Swapping residues in a minibinder for a plant NAC domain

The target is the NAC domain of NAC domain-containing protein 86 from Arabidopsis thaliana.

Target sequence: LPPGFRFHPTDEELITYYLKRKINGQEIELEIIPEVDLYKCEPWDLPGKSLIPSKDQEWFFFSPRDRKYPNGSRTNRATKGGYWKATGKDRRVSWRDRAIGTKKTLVYYRGRAPHGIRTGWVMHEYRLDESECEPSAFGMQDAYALCRVFKK

Starting binder sequence: MTAREILKKVARDGLSDVEETGEILALDSVDESDVENGDEEAKELYKLLERAEEEDSVEKKKSILRSVLEQ

Structure prediction before any mutation:
């Protein structure tokens, strides 16, 4: 990447371009978001897996669907050393008055659920609405989530 | 800590947390029994925090959180 490159997409841009193209099998001109199974990693290992300069202290990944929770409604998502827990409510992301996807916020806890110790690791998990899928990818909107990870 | 003190700490932390993450992170950690055993003012603060969580706007969340701190 050229010097001075910064990657600061909006929620809408993350969904309408990056996630949508990934799910629809379309080319993404900048391949700067690697595919990482976030539930096989600890959050402190994620910065080293990023393709974006770490100065901004935020990291982006495509995460494949967790087969243990295929329908997406779960409170905890374990790793070896802890778990991600959803917080707040799912937020609808809209573009030009059309819902295009959802944004979920999760916080990482060290230890075993439900008695873990809250850390400063935060994840925004973005999911694509089915309406944004091309016909050839219909039903595949949950094949990947796009995850923005940062430490507060 | 009293229920009121706990809820004001949630609001105080929430001003930063909402700006950084969009969410009131500490609200999920509040023990509802502590609120139910608190006085009526604590119950009103908890209702305000729940209203703040329902808001989509960071600025509206922060406005409600500031009102909690001013109680």
């Amino acid at each position: 990447l050229p010097p001075g490159f910064r990657f600061h997409p909006t929620d809408e841009e993350l969904i309408t371009y990056y996630l949508k193209r990934k799910i629809n099998g379309q080319e993404i001109e900048l391949e700067i978001i690697p595919e990482v199974d976030l539930y096989k990693c600890e959050p402190w290992d994620l910065p080293g897996k990023s393709l974006i300069p770490s100065k901004d202290q935020e990291w982006f990944f495509f995460s494949p669907r967790d087969r243990k929770y295929p329908n997406g409604s779960r409170t905890n998502r374990a790793t070896k050393g802890g778990y991600w827990k959803a917080t707040g409510k799912d937020r609808r992301v809209s573009w030009r008055d059309r819902a295009i996807g959802t944004k979920k916020t999760l916080v990482y806890y060290r230890g075993r659920a439900p008695h873990g110790i809250r850390t400063g690791w935060v994840m925004h998990e973005y999911r694509l609405d089915e309406s944004e899928c091309e016909p050839s990818a219909f039903g595949m909107q949950d094949a990947y989530a796009l995850c923005r990870v940062f430490k507060k | 800590m009293t229920a009121r003190e706990i809820l004001k700490k949630v609001a105080r932390d929430g001003l930063s947390d909402v700006e950084e993450t969009g969410e009131i992170l500490a609200l999920d950690s509040v023990d509802e029994s502590d609120v139910e055993n608190g006085d009526e003012e604590a119950k009103e603060l908890y209702k305000l925090l729940e209203r703040a969580e329902e808001e989509d706007s960071v600025e509206k969340k922060k406005s409600i959180l500031r009102s909690v701190l001013e109680q």

All structures and binding outcomes here are computed predictions; none has been measured.

Mutant 1 carries the swap E70N in the binder's fourth helix, where Glu70 has no steady contact with the target. Would E70N hurt how this binder sticks?

Prediction: Yes, it is predicted to hurt badly. The mutant cannot be placed reliably on the target, which the contacts do not explain. The starting design remains the incumbent, the best so far and the basis for the next mutant.

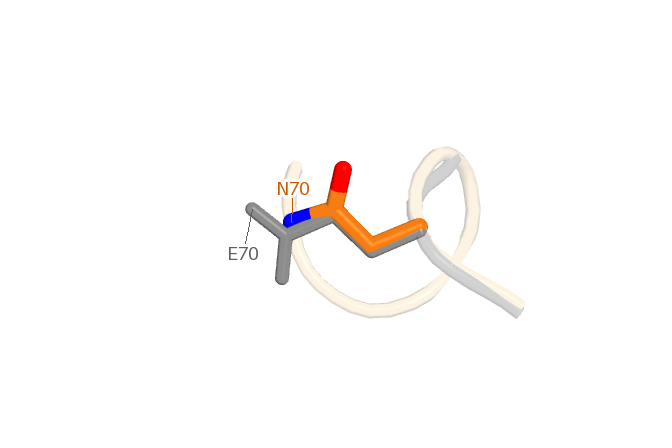
E70N, with the old binder overlaid on the new pose, the old side chain gray and the new one orange; target residues, blue in these close-ups, are too distant to appear. The close-ups each come from a single predicted structure, whose polar contacts are dashed; the text follows the consensus of the predictions, so the two can differ.

Mutant 2 carries E20A in helix 1, where Glu20 rests against the target's Lys152 and forms a salt bridge with it. True or false: this mutant would outperform the incumbent in binding.

Prediction: False, it is expected to underperform by a wide margin. No dependable binding pose emerges. Alanine has no charge, so losing the pairing with Lys152 may unsettle this design.

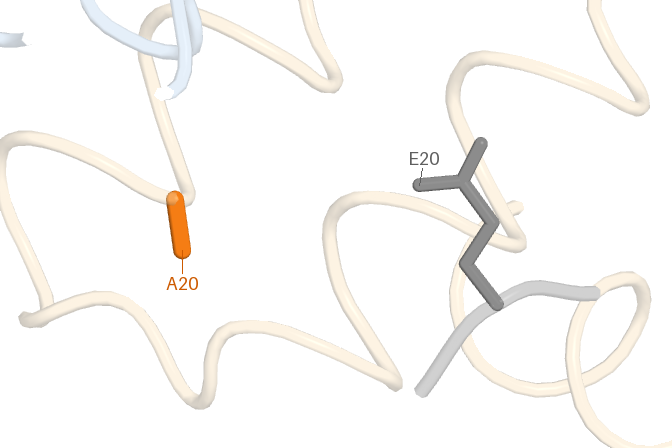
E20A, with the old binder overlaid on the new pose and no target residue near enough to draw.

Mutant 3 carries E54W in helix 3, where Glu54 makes a salt bridge with the target's Lys89. Is binding diminished?

Prediction: Yes, predicted binding is greatly diminished. The binder's position becomes uncertain, plausibly because a bulky, neutral ring cannot replace an acid beside lysine.

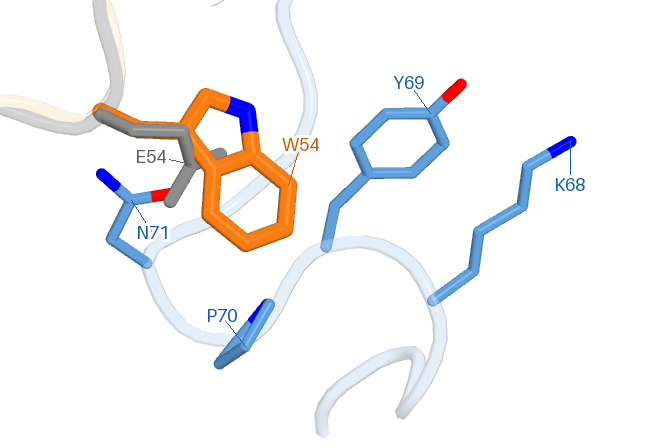
E54W, with the old binder overlaid on the new pose, near target Lys68, Tyr69, Pro70 and Asn71.

Mutant 4 carries D56A in the loop after helix 3, where Asp56 forms a salt bridge with the target's Arg91. Would this swap weaken the binder's hold?

Prediction: No, it likely has no real effect, and the incumbent stays. Ala56 only grazes Arg91. Elsewhere, binder Asp17 and Asp28 gain salt bridges to target Arg118 and Arg74, respectively. The original bridge may be dispensable, or these gains may offset its loss.

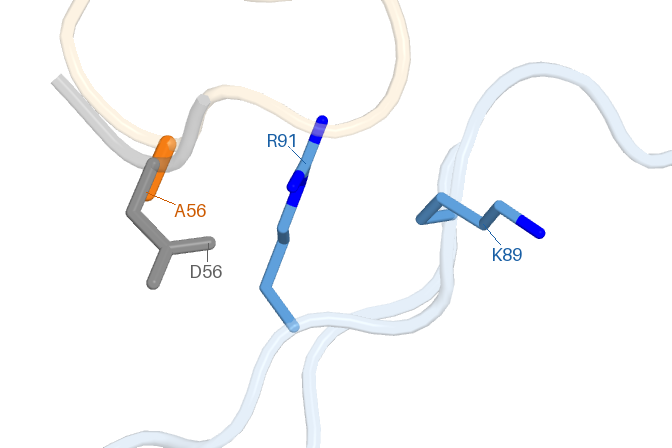
D56A beside target Lys89 and Arg91.

Mutant 5 carries D28N in the loop after helix 1, where Asp28 hydrogen-bonds to the target's Thr87. True or false: D28N would bind better than the incumbent.

Prediction: False, the two are predicted to tie, so the swap is dropped. Asn28 lies against target Lys85, makes a backbone hydrogen bond with it, and also bonds to Tyr109 and the Ala86 backbone. Binder Thr21, however, loses contact with target Val122, His124 and Lys152, so gains and losses may cancel.

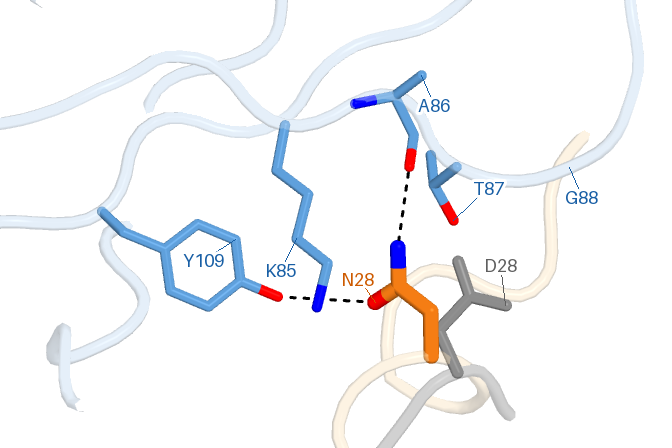
D28N among target Lys85, Ala86, Thr87, Gly88 and Tyr109.

Mutant 6 carries A26Y in the same loop, where Ala26 just brushes the target's Arg118. Is binding to the target diminished?

Prediction: No; predicted binding is enhanced, and this mutant becomes the incumbent. Tyr26 nestles against target Val107, Arg118 and Lys152 and hydrogen-bonds to the Thr119 backbone. Binder Asp13 gains a salt bridge to Arg118, while Glu20 loses its bridge to Lys152. The ring probably covers surface that alanine cannot reach, including the nonpolar stems of the basic side chains.

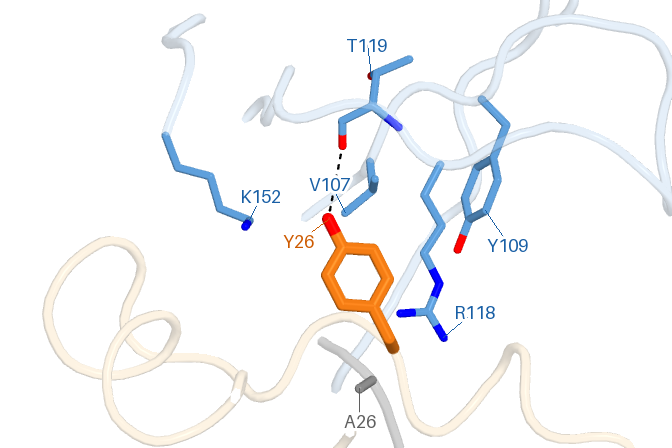
A26Y among target Val107, Tyr109, Arg118, Thr119 and Lys152.

Mutant 7 adds S29Y at a loop position where Ser29 makes only glancing contact with the target's Lys85 and Tyr109. Would S29Y hurt binding?

Prediction: Yes, it is predicted to hurt. Tyr29 presses against target Lys85, Thr87 and Tyr109 and hydrogen-bonds to the backbone at Lys85 and Ala86. But binder Tyr26 loses its contacts with target Val107 and Thr119, suggesting that the second ring settles in at the expense of the first.

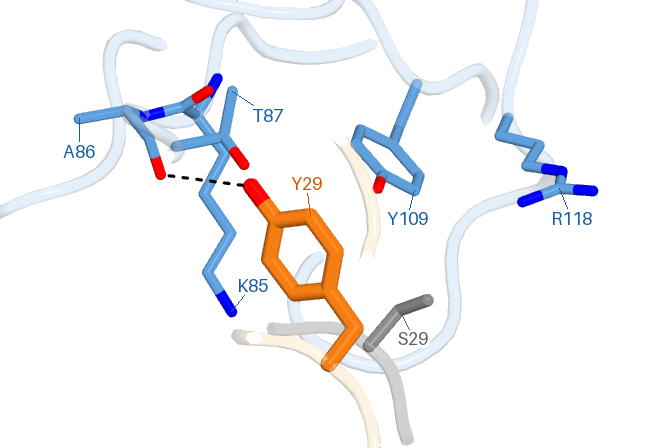
S29Y among target Lys85, Ala86, Thr87, Tyr109 and Arg118.

Mutant 8 carries D56E, lengthening the loop acid that forms a salt bridge with the target's Arg91. True or false: this mutant would outperform the incumbent.

Prediction: True, it is predicted to bind better, and D56E joins A26Y in the incumbent. Glu56 lies against Arg91 without the salt bridge. Binder Glu23 gains a hydrogen bond to the backbone of target Lys89, while binder Leu25 and Glu54 gain packing against Thr87 and Lys89, respectively. The benefit may come from these neighboring adjustments.

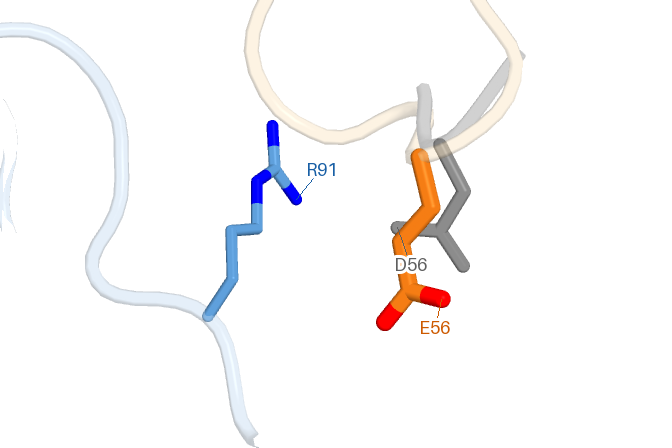
D56E beside target Arg91.

Mutant 9 carries T21F in helix 1. Thr21 sits against the target's Val122 and Phe150 and has a backbone hydrogen bond with His124. Is binding diminished in this mutant?

Prediction: Yes, computed binding falls sharply. Phe21 touches Val122, Phe150 and Lys152, but the His124 bond disappears, and binder Leu25 loses its packing against target Thr87 and Lys152. Although this patch is hydrophobic, a phenyl ring is probably too large to preserve the fit.

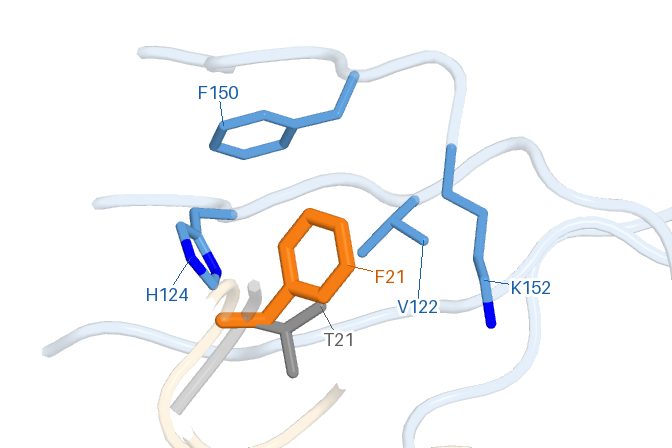
T21F among target Val122, His124, Phe150 and Lys152.

Mutant 10 carries E53L in helix 3, where Glu53 rests on the target's Gly88 and makes a backbone hydrogen bond with Arg91. Would E53L loosen the binder's grip?

Prediction: Yes, though the predicted loss is slight. Leu53 keeps both contacts, but binder Thr21 loses target Val122 and His124, so the small cost may be indirect.

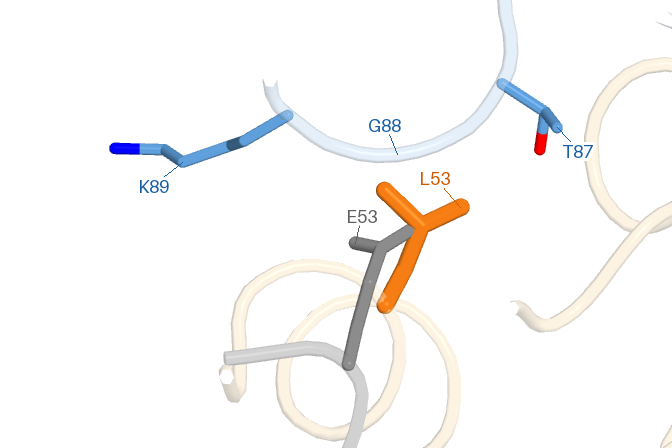
E53L beside target Thr87, Gly88 and Lys89.

Mutant 11 puts E54W into the current incumbent. Here Glu54 both lies against and forms a salt bridge with the target's Lys89, and has a backbone hydrogen bond with Arg91. True or false: the mutant would bind better.

Prediction: False, it is expected to bind far worse. Trp54 retains the packing and the backbone bond but cannot form the salt bridge. Some loop contacts with target Thr87 also go. Bulk seems a poor substitute for charge here.

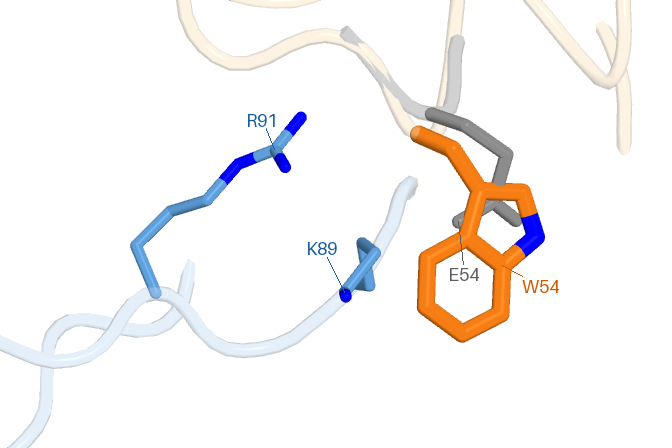
E54W beside target Lys89 and Arg91.

Mutant 12 carries L25F. The loop residue Leu25 fits against the target's Thr87, Val107 and Lys152, with a backbone hydrogen bond to Thr87. Is binding diminished?

Prediction: Yes, modelled binding is severely diminished. No reliable bound arrangement is found. The site may accommodate leucine's branched shape but not a larger, rigid ring.

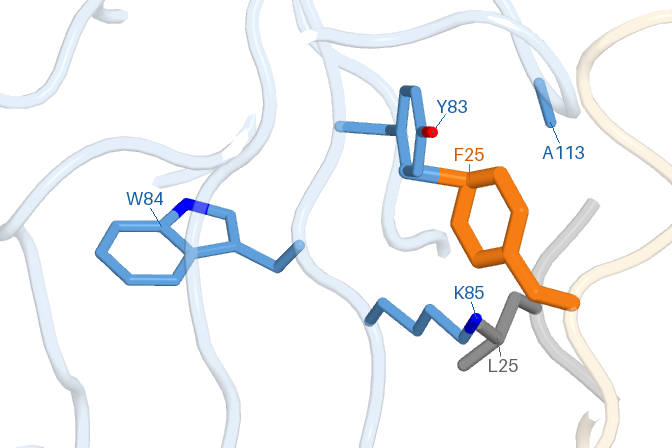
L25F, with the old binder overlaid on the new pose, near target Tyr83, Trp84, Lys85 and Ala113.

Mutant 13 carries E20D in helix 1, where Glu20 now only skims the target's Phe150 and Lys152. Would this swap hurt binding?

Prediction: No, it should actually help, and E20D is carried into the incumbent. Asp20 forms a salt bridge with Lys152. Binder Asp13 regains its bridge to target Arg118, although binder Lys9 brings a like charge near that arginine. The shorter acid probably positions its charge better for Lys152.

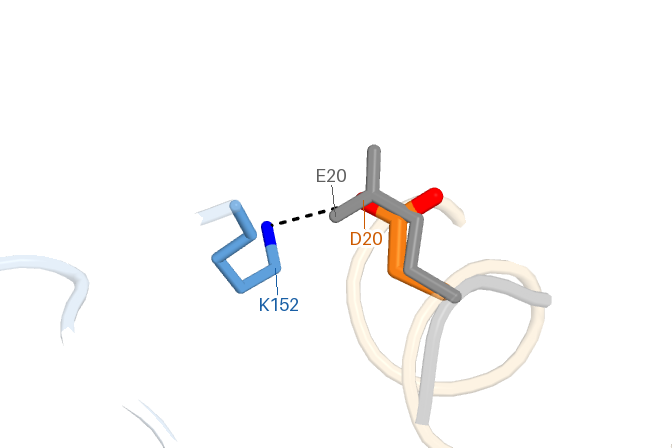
E20D beside target Lys152.

Mutant 14 carries E53D in helix 3. Glu53 now leans on the target's Lys89 and keeps its backbone bond with Arg91. True or false: E53D would outperform the incumbent.

Prediction: False, a tie is predicted, and the incumbent stays. Asp53 keeps the backbone bond and gains a salt bridge to Lys89, but binder Asp13 loses its bridge to target Arg118. One charge pair may simply replace another.

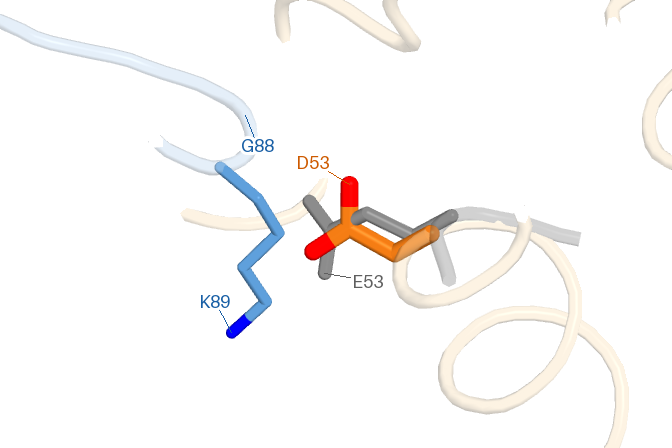
E53D beside target Gly88 and Lys89.

Mutant 15 carries E54K in helix 3, where Glu54 still has its packing and salt bridge with the target's Lys89 and its backbone bond with Arg91. Is binding diminished?

Prediction: Yes, it is predicted to be diminished. Lys54 keeps only the backbone bond. A positive side chain cannot pair with Lys89 and may repel it, which, like the tryptophan results, suggests that this position needs an acid.

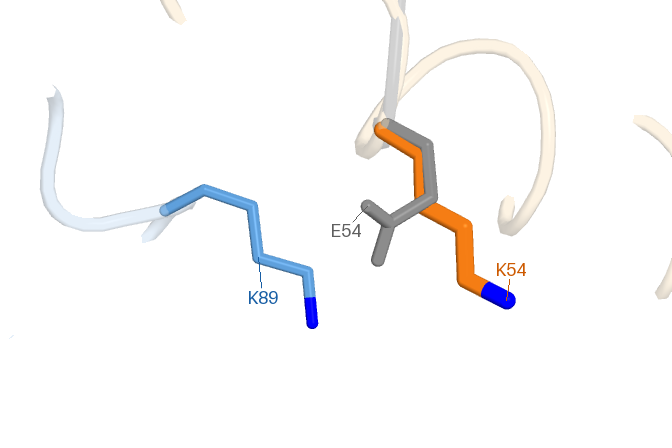
E54K beside target Lys89.

Mutant 16 carries E56Y at a loop position where Glu56 now scarcely reaches the target's Arg91. Would E56Y hurt how the binder sticks?

Prediction: Yes, it is expected to hurt. Tyr56 lies against Arg91, and binder Tyr26 regains its bond to the backbone of target Thr119. These added contacts do not explain the decline.

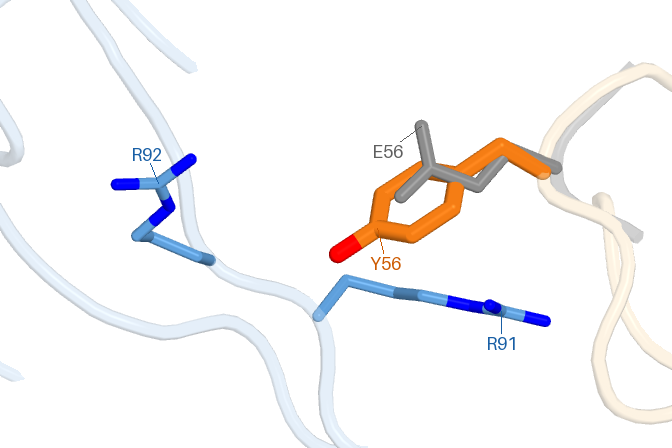
E56Y beside target Arg91 and Arg92.

Mutant 17 carries D28G in the loop where Asp28 hydrogen-bonds to the target's Thr87. True or false: this mutant would bind better than the incumbent.

Prediction: False, the two are predicted to bind about equally, and the swap is not kept. Gly28 makes a backbone hydrogen bond with target Lys85. Nearby loop residues gain contacts, while binder Asp20 loses its bridge to target Lys152. As with asparagine, the contacts appear to rearrange without net benefit.

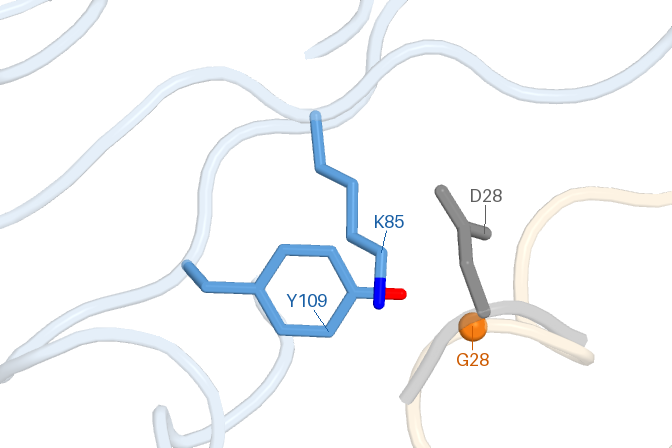
D28G, with the old binder overlaid on the new pose, near target Lys85 and Tyr109.

The best design overall is mutant 13, which combines E20D, A26Y and D56E. It is predicted to bind far better than the starting design, with moderate confidence in its modelled interface.

Final binder sequence: MTAREILKKVARDGLSDVEDTGEILYLDSVDESDVENGDEEAKELYKLLERAEEEESVEKKKSILRSVLEQ

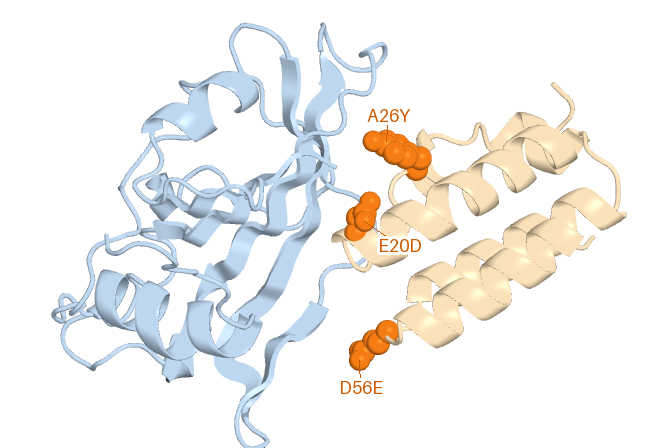
The whole final complex, with the target pale blue, the binder pale orange and the side chains changed by E20D, A26Y and D56E as orange spheres.

The predictions favor a binder that meets this target's basic side chains with acids: Asp13 for Arg118, Asp17 and Asp20 for Lys152, Glu23 for Arg91, and Glu54 for Lys89. Binder residues 53 to 55 also hold Arg91 through backbone hydrogen bonds. Glutamate is the preferred residue tried at 56, perhaps for indirect reasons, while positions 28 and 53 are fairly tolerant.

They also favor side chains of closely matched size against the target's strands: a small threonine at binder position 21 for Val122, His124 and Phe150, leucine at 25 for Val107 and the loop residue Thr87, and tyrosine at 26, which ends up against Tyr109 and Arg118. They argue against removing the acid at 20 or 54, against asparagine at 70, and against the aromatic swaps tried at 21, 25, 29, 54 and 56, even where a ring makes new contacts of its own.